# Mutations in a minibinder against a STAS/SEC14 domain-containing protein

The target was a STAS/SEC14 domain-containing protein from Hymenobacteraceae.

Target sequence: MRTELINAFGNVYLTITLDQENRWIHAQWQGYSTEDSIKTGIEAYTQLLEQGDFHSILVDTRLIIGSWNHSLDWILEEWAPQAARAGLQYYAMVVQPETFAEASADAFYEQVRYFKAKVFDDIEAAENWLMRRSNWLQSRSFKFA

Starting binder: MPERLVNLVVPARSDAASRREALRRTFAAFARLGEQGPVRARVEIRDARGRVVQVIELRHIPD

Computed backbone of the complex, before any changes:
Amino acid sequence: MRTELINAFGNVYLTITLDQENRWIHAQWQGYSTEDSIKTGIEAYTQLLEQGDFHSILVDTRLIIGSWNHSLDWILEEWAPQAARAGLQYYAMVVQPETFAEASADAFYEQVRYFKAKVFDDIEAAENWLMRRSNWLQSRSFKFA
Amino acid sequence: MPERLVNLVVPARSDAASRREALRRTFAAFARLGEQGPVRARVEIRDARGRVVQVIELRHIPD
Repeated sequence: MRTELINAFGNVYLTITLDQENRWIHAQWQGYSTEDSIKTGIEAYTQLLEQGDFHSILVDTRLIIGSWNHSLDWILEEWAPQAARAGLQYYAMVVQPETFAEASADAFYEQVRYFKAKVFDDIEAAENWLMRRSNWLQSRSFKFA
Repeated sequence: MPERLVNLVVPARSDAASRREALRRTFAAFARLGEQGPVRARVEIRDARGRVVQVIELRHIPD
């Protein structure tokens, strides 16, 4: 399943894919963002944590143009605790180095405290990190129940 | 392979939990529509007076 969010100019700004085999949400952002587009897009994939029993998100920001600092307070103060309550445990973010969007990702990584986050400049590395966490979660869940 | 166009109306919510539940129901309905083929939805969020206060556009691309 693949869902696209489209801005007022007719351009796709977020693509959401569910990886059922690896059990993560894949969110690819592109272009410029507003506070409204970020809030709407994040809310669109966050409810999938509850519906699909997903605990991991892969967020690809390599195609973001400009800073998203304008949304950091909302993401850190409002969204992150709600995402953790919805079951989010591992958050991998892929960045394009030496961009304003990378600086926003670094600020997010330095401040987030409700789930485990890591920043990568290589999507395969991010996927491998999530795969090890997904397998560990499945093993741990059986032993705790 | 024509894309179906659907308009969905959702009441505005003032708190985050109610908004998340409304979006959950909306995305579930959209997913059911997408099982029938490609679909594009215009989701209108309307206040108590019926005014559109936000538009969300979604597109489902089948595998």

All structures and effects on binding described here were computational predictions, not measurements.

## L23F/R59K

Leu23, in the binder's helix, packed against target Glu43, while Arg59, in its third strand, formed a backbone hydrogen bond and salt bridge with target Glu4. This candidate was predicted to bind less strongly than the starting design and was dropped. It lacked a reliable pose, so neither the bulkier ring nor the shorter cation could be blamed.

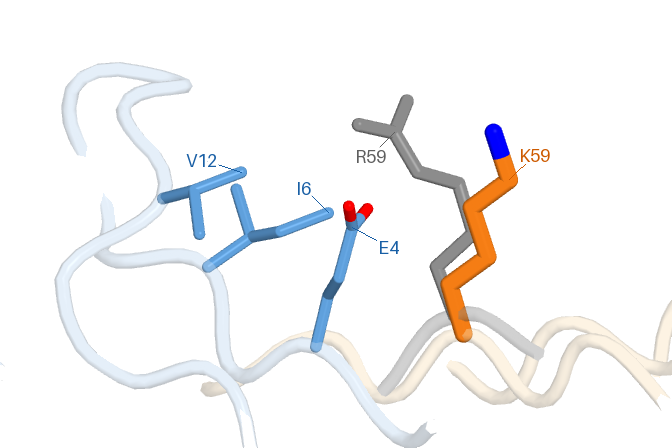
R59K near target Glu4, Ile6 and Val12, with the old side chain gray, the new one orange and target residues blue. Throughout, dashed lines are the polar contacts of just the one model drawn; the text goes by what most predictions agree on, which may be fewer bonds.

## R24Q

The binder's helical Arg24 grazed target Gln47. In the model, R24Q left binding no better or worse and was not retained. Glutamine made the same marginal contact, suggesting that the charge contributed little in this pose.

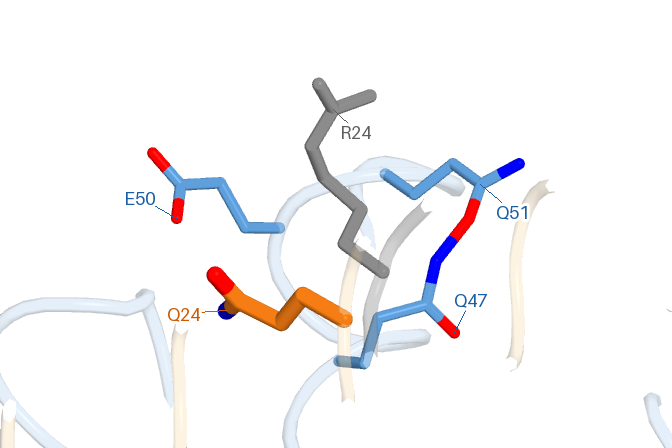
R24Q near target Gln47, Glu50 and Gln51.

## R24Y/I61D

Alongside Arg24, this candidate replaced Ile61, which hydrogen-bonded to target Arg2 through the backbone and packed against Arg2 and Glu4. The predicted outcome was a loss of affinity, and the pair was discarded. No dependable pose emerged. Aspartate may have sacrificed packing and repelled Glu4, although its effect was not isolated.

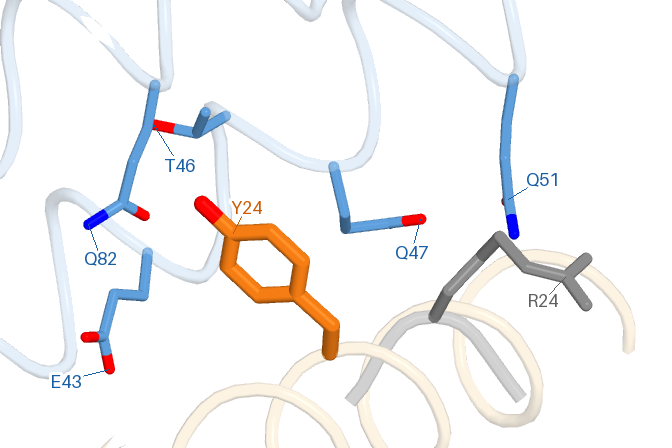
R24Y near target Glu43, Thr46, Gln47, Gln51 and Gln82.

## D63R

The binder's terminal Asp63 hydrogen-bonded to the backbone of target Met1. The D63R variant was predicted to bind less avidly than the best design so far and was rejected. Its pose was uncertain, but a long cation plausibly suited the target's amino terminus less well than a short carboxylate.

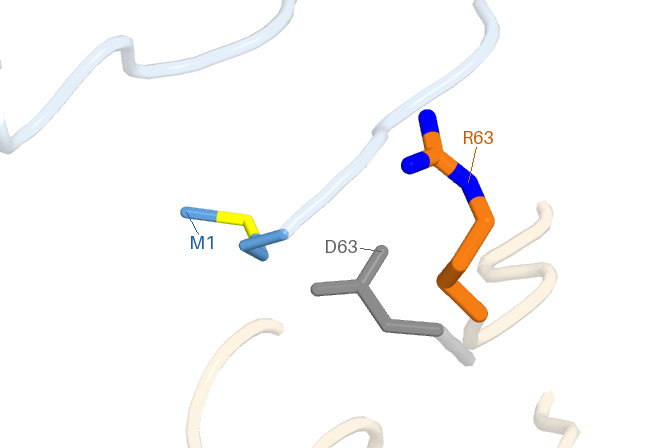
D63R, laid onto the earlier pose, near target Met1.

## R20H/R24L/R40M

Binder Arg20 hydrogen-bonded from the helix to target Gln82, while Arg24 and the second strand's Arg40 brushed target Gln47 and Ile6, respectively. Predicted affinity came out even, and the starting design stayed.

His20 bonded to Gln82 and Glu43 and packed on the latter, Leu24 packed against Glu43 and Gln47, and Met40 made no lasting contact. Binder Arg19 no longer sat near the like charge of target Lys39, but binder Ile56 lost its packing on target Thr40. Gains and losses may have cancelled.

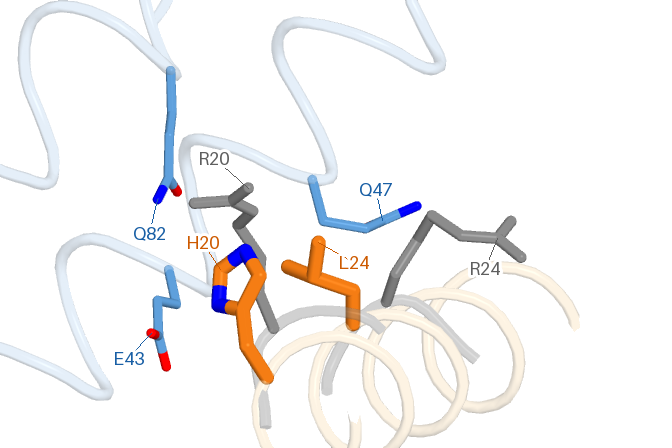
R20H/R24L near target Glu43, Gln47 and Gln82, with the old binder laid onto the new pose.

## I56L

Ile56, in the binder's third strand, rested against target Thr40. With I56L, predicted affinity fell, and isoleucine was kept. The variant could not be placed confidently. Since β-branched residues favor strands, leucine may have supported the local structure less well.

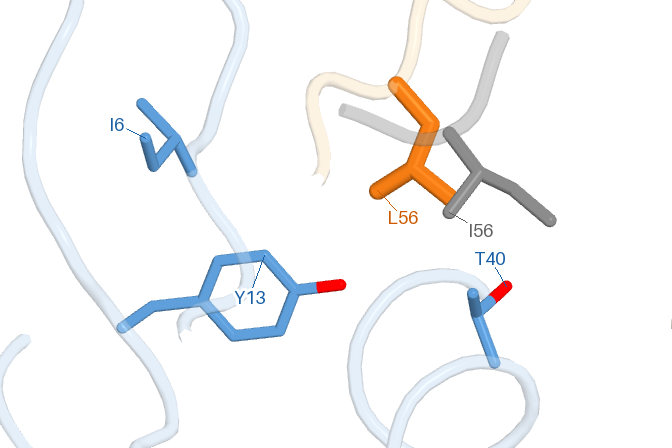
I56L near target Ile6, Tyr13 and Thr40.

## A28Y

The binder's helical Ala28 had no persistent target contact. A28Y was predicted to bind as strongly as the best design so far and was not adopted. Tyrosine reached target Gln51, but packing on this polar side chain apparently added little.

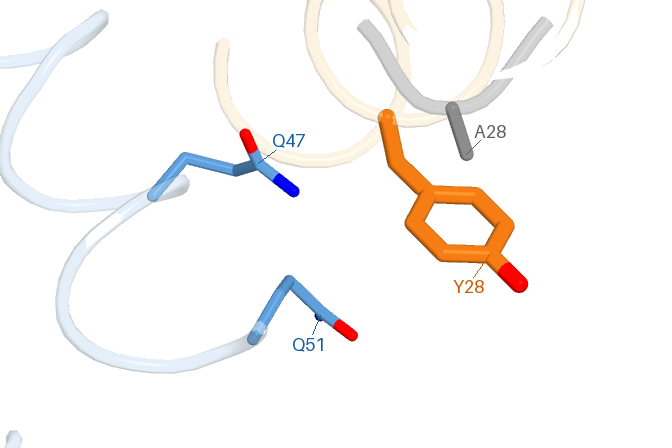
A28Y near target Gln47 and Gln51.

## R20N/R59N/H60W

Binder Arg20 and Arg59 engaged target Gln82 and Glu4, and the strand residue His60 packed on target Met1. The three mutations appeared to leave modelled binding unchanged and were set aside.

Asn20 bonded through its backbone to target Gln47, and Trp60 still packed on Met1. Asn59 retained the backbone pairing with Glu4 and replaced the salt bridge with a hydrogen bond, suggesting that the charge was dispensable in this combination.

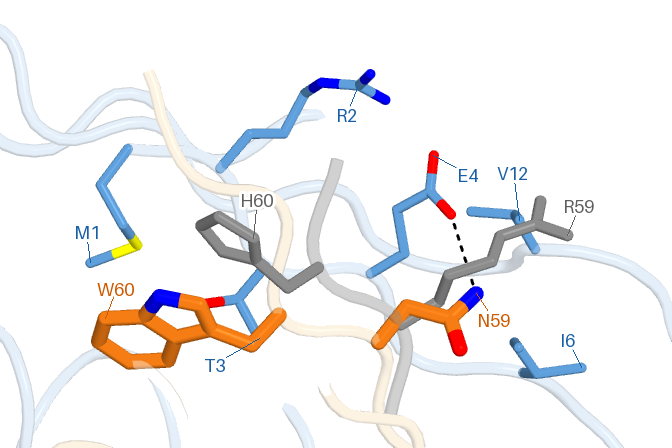
R59N/H60W near target Met1, Arg2, Thr3, Glu4, Ile6 and Val12.

## R19L/R20F

In the binder's helix, Arg19 lay near target Lys39 and Arg20 bonded to target Gln82. The prediction was a large loss of affinity, and both arginines remained. No reliable pose was found. Two hydrophobic residues may have matched this polar patch poorly, despite removing a possible repulsion.

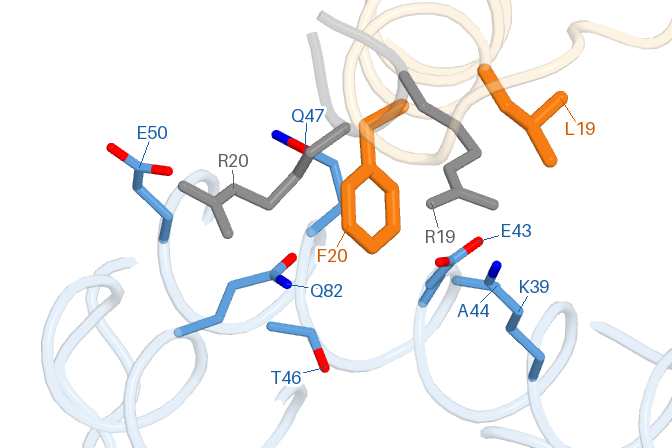
R19L/R20F near target Lys39, Glu43, Ala44, Thr46, Gln47, Glu50 and Gln82.

## F27L/R59M

The binder's helical Phe27 packed against target Ala44 and Gln47, and Arg59 paired with target Glu4. This candidate was expected to bind less avidly than the best design so far and was dropped. Its pose was unresolved. Methionine could offer Glu4 neither a salt bridge nor a good side-chain hydrogen bond, but the two mutations' effects could not be separated.

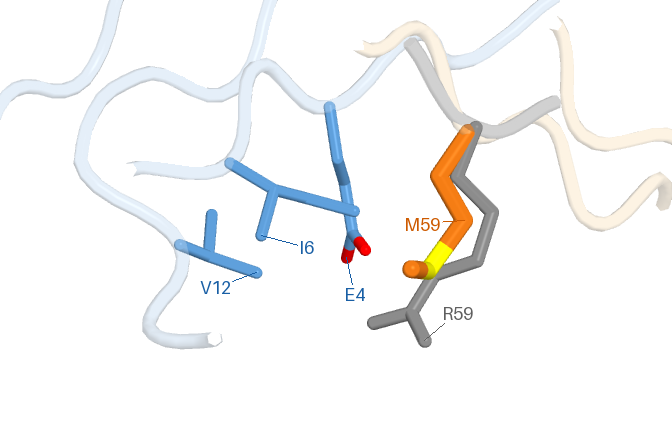
R59M, laid onto the earlier pose, near target Glu4, Ile6 and Val12.

## L23E/R24T/D63E

Binder Leu23, Arg24 and Asp63 touched target Glu43, Gln47 and Met1, respectively. In predicted affinity the variant came out behind, and it was discarded. Without a trustworthy pose, repulsion between the new Glu23 and target Glu43 remained only one possible cause.

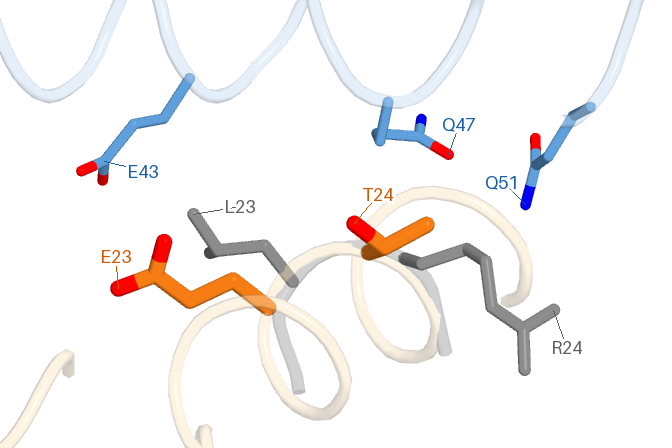
L23E/R24T, laid onto the earlier pose, near target Glu43, Gln47 and Gln51.

## R20Q

This candidate changed only binder Arg20, the partner of target Gln82. Predicted affinity rose sharply, and R20Q became the best design so far.

Gln20 packed against target Glu43, while binder Arg24 gained a salt bridge to Glu43 and packing on target Thr46. Binder Arg19 was no longer close to target Lys39, and binder Ile56 lost its packing on target Thr40. Glutamine may have let the helix settle more favorably around Glu43. Removing charge alone seemed insufficient, since candidates containing histidine, asparagine or phenylalanine here had shown no gain.

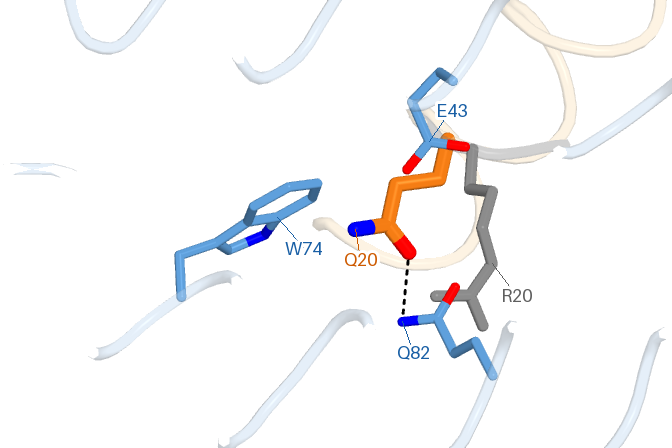
R20Q near target Glu43, Trp74 and Gln82, with the old binder laid onto the new pose.

## I45V/V55E/D63N

In the R20Q binder, the strand residues Ile45 and Val55 and the terminal Asp63 only skimmed target Thr40, Ala8 and Met1, respectively. This variant was predicted to bind far less strongly and was rejected. It had no dependable pose, and such faint contacts did not explain the loss. The binder's own sheet may have been disturbed.

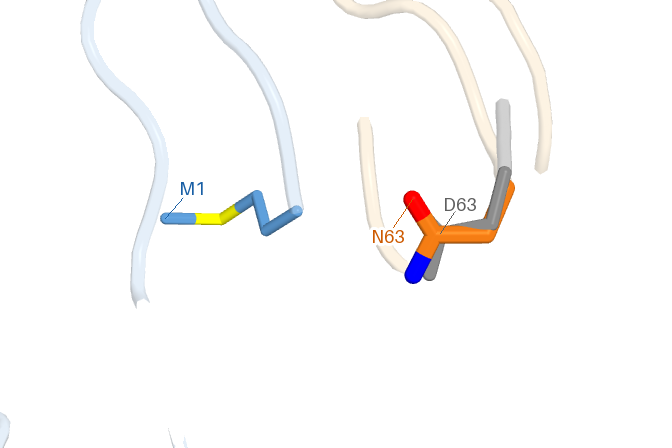
D63N near target Met1.

## E57V

Glu57, in the binder's third strand, packed against target Ile6 and paired with its backbone. In the model, E57V left the binder much worse at binding, and it was not kept.

Valine preserved both contacts. Elsewhere, binder Arg19 gained a salt bridge to target Glu43 and binder Ile56 regained target Thr40, but binder Arg24 lost its contacts with target Glu43, Thr46 and Gln82. The cost may therefore have arisen indirectly, at the helix.

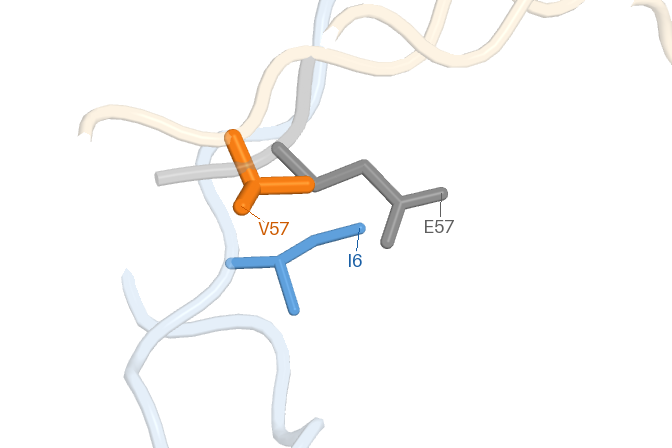
E57V beside target Ile6.

## A28N/E57Y

Binder Ala28 now packed on target Gln47, while Glu57 remained paired with target Ile6. A large loss of affinity was predicted, and R20Q stayed the best design so far.

Tyr57 kept the Ile6 contacts, but Asn28 only grazed target Gln47 and Gln51, and binder Arg24 lost target Thr46 and Gln82. Looser helix contacts were again a plausible cause, attributable to neither mutation alone.

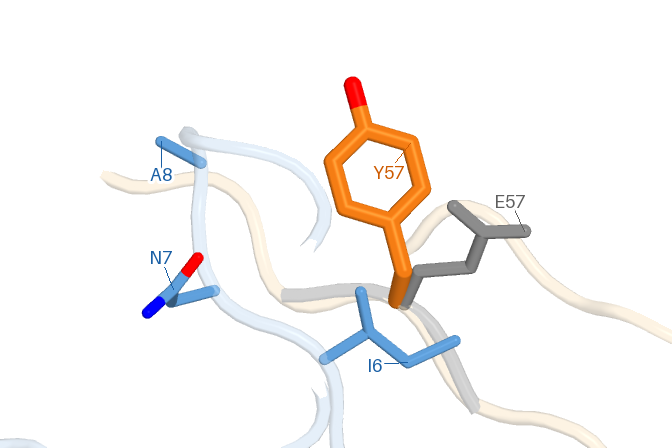
E57Y near target Ile6, Asn7 and Ala8.

## F27L/L33Y

Binder Phe27 now lay against target Thr40, Glu43 and Ala44, whereas Leu33, further along the helix, had no stable target contact. This candidate was predicted to bind far more avidly, and both mutations were carried forward.

The pose shifted. Leu27 packed against target Gln47 and Leu48, while Tyr33 still made no lasting contact. Binder Arg19 gained packing on target Lys39, Thr40 and Glu43, and binder Arg24 gave up target Glu43, Thr46 and Gln82. The smaller leucine may have allowed the helix to reseat, but F27L had also appeared in an unfavorable pair, and Tyr33 could have acted through the fold.

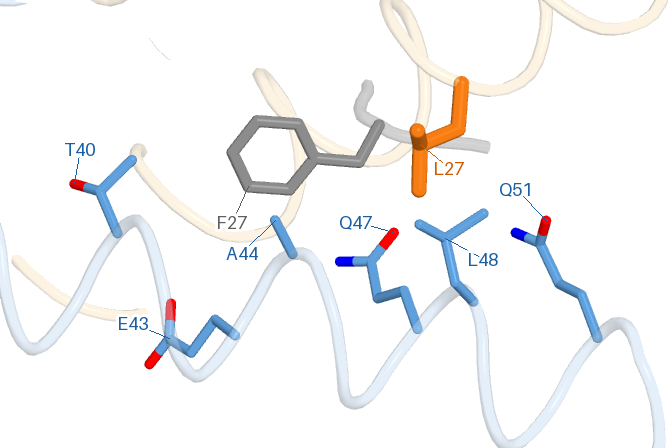
F27L near target Thr40, Glu43, Ala44, Gln47, Leu48 and Gln51.

## L23M/Q54K/E57V

Binder Leu23 packed on target Glu43 and Ala44, the strand residue Gln54 brushed target Asp36 and Thr40, and Glu57 paired with target Ile6. Predicted affinity came out ahead of the best design so far, and all three mutations were retained.

The longer, flexible Met23 extended its packing to target Gln47, and Lys54 packed against Asp36 and formed a salt bridge with it. Val57 kept the Ile6 contacts, while binder Arg59 lost packing on target Glu4. The new contacts plausibly supplied the gain, though neither was isolated. Valine, costly alone earlier, may have been tolerated in the shifted pose or offset by its partners.

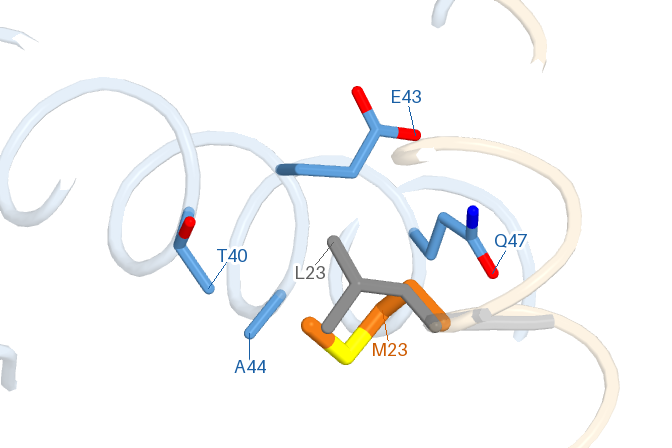
L23M near target Thr40, Glu43, Ala44 and Gln47.

## The resulting design and the target's preferences

The best design overall carried R20Q/L23M/F27L/L33Y/Q54K/E57V. It had a confidently modelled interface and was predicted to bind far better than the start.

Final binder: MPERLVNLVVPARSDAASRQEAMRRTLAAFARYGEQGPVRARVEIRDARGRVVKVIVLRHIPD

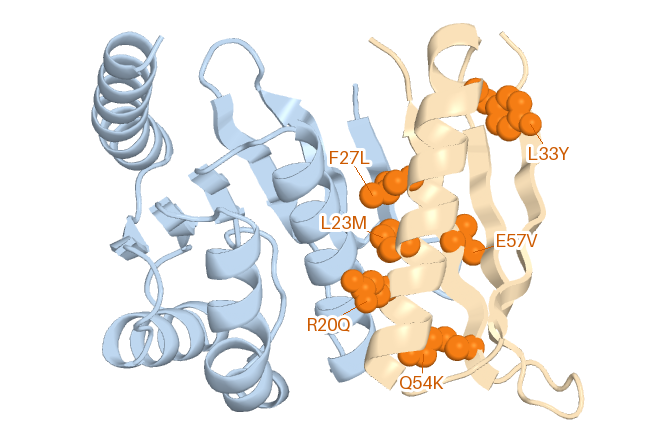
The final complex, with the target pale blue, the binder pale orange and side chains differing from the start as orange spheres.

The predictions favored a binder that engaged two surfaces. Along the target's strand, binder positions 57, 59 and 61 paired through the backbone with Ile6, Glu4 and Arg2. Hydrophobic Leu58 and Ile61 supplied packing, and arginine at 59 complemented Glu4, though asparagine was tolerated in one combination. Isoleucine at 56 suited target Thr40, and aspartate at 63 suited the target's amino terminus.

Against the target's helix, the predictions favored neutral, polar glutamine at binder position 20, beside Glu43, with Arg19 packing nearby. In combination, they favored methionine at 23 and leucine at 27, covering target Glu43, Ala44, Gln47 and Leu48, and lysine at 54 opposite Asp36.

The clearest mutations to avoid were I56L and D63R, each predicted to be unfavorable alone, while E57V depended on context. Combined mutations also cautioned against a hydrophobic pair at binder positions 19 and 20, and against acidic residues at 23 or 61, which faced target glutamates.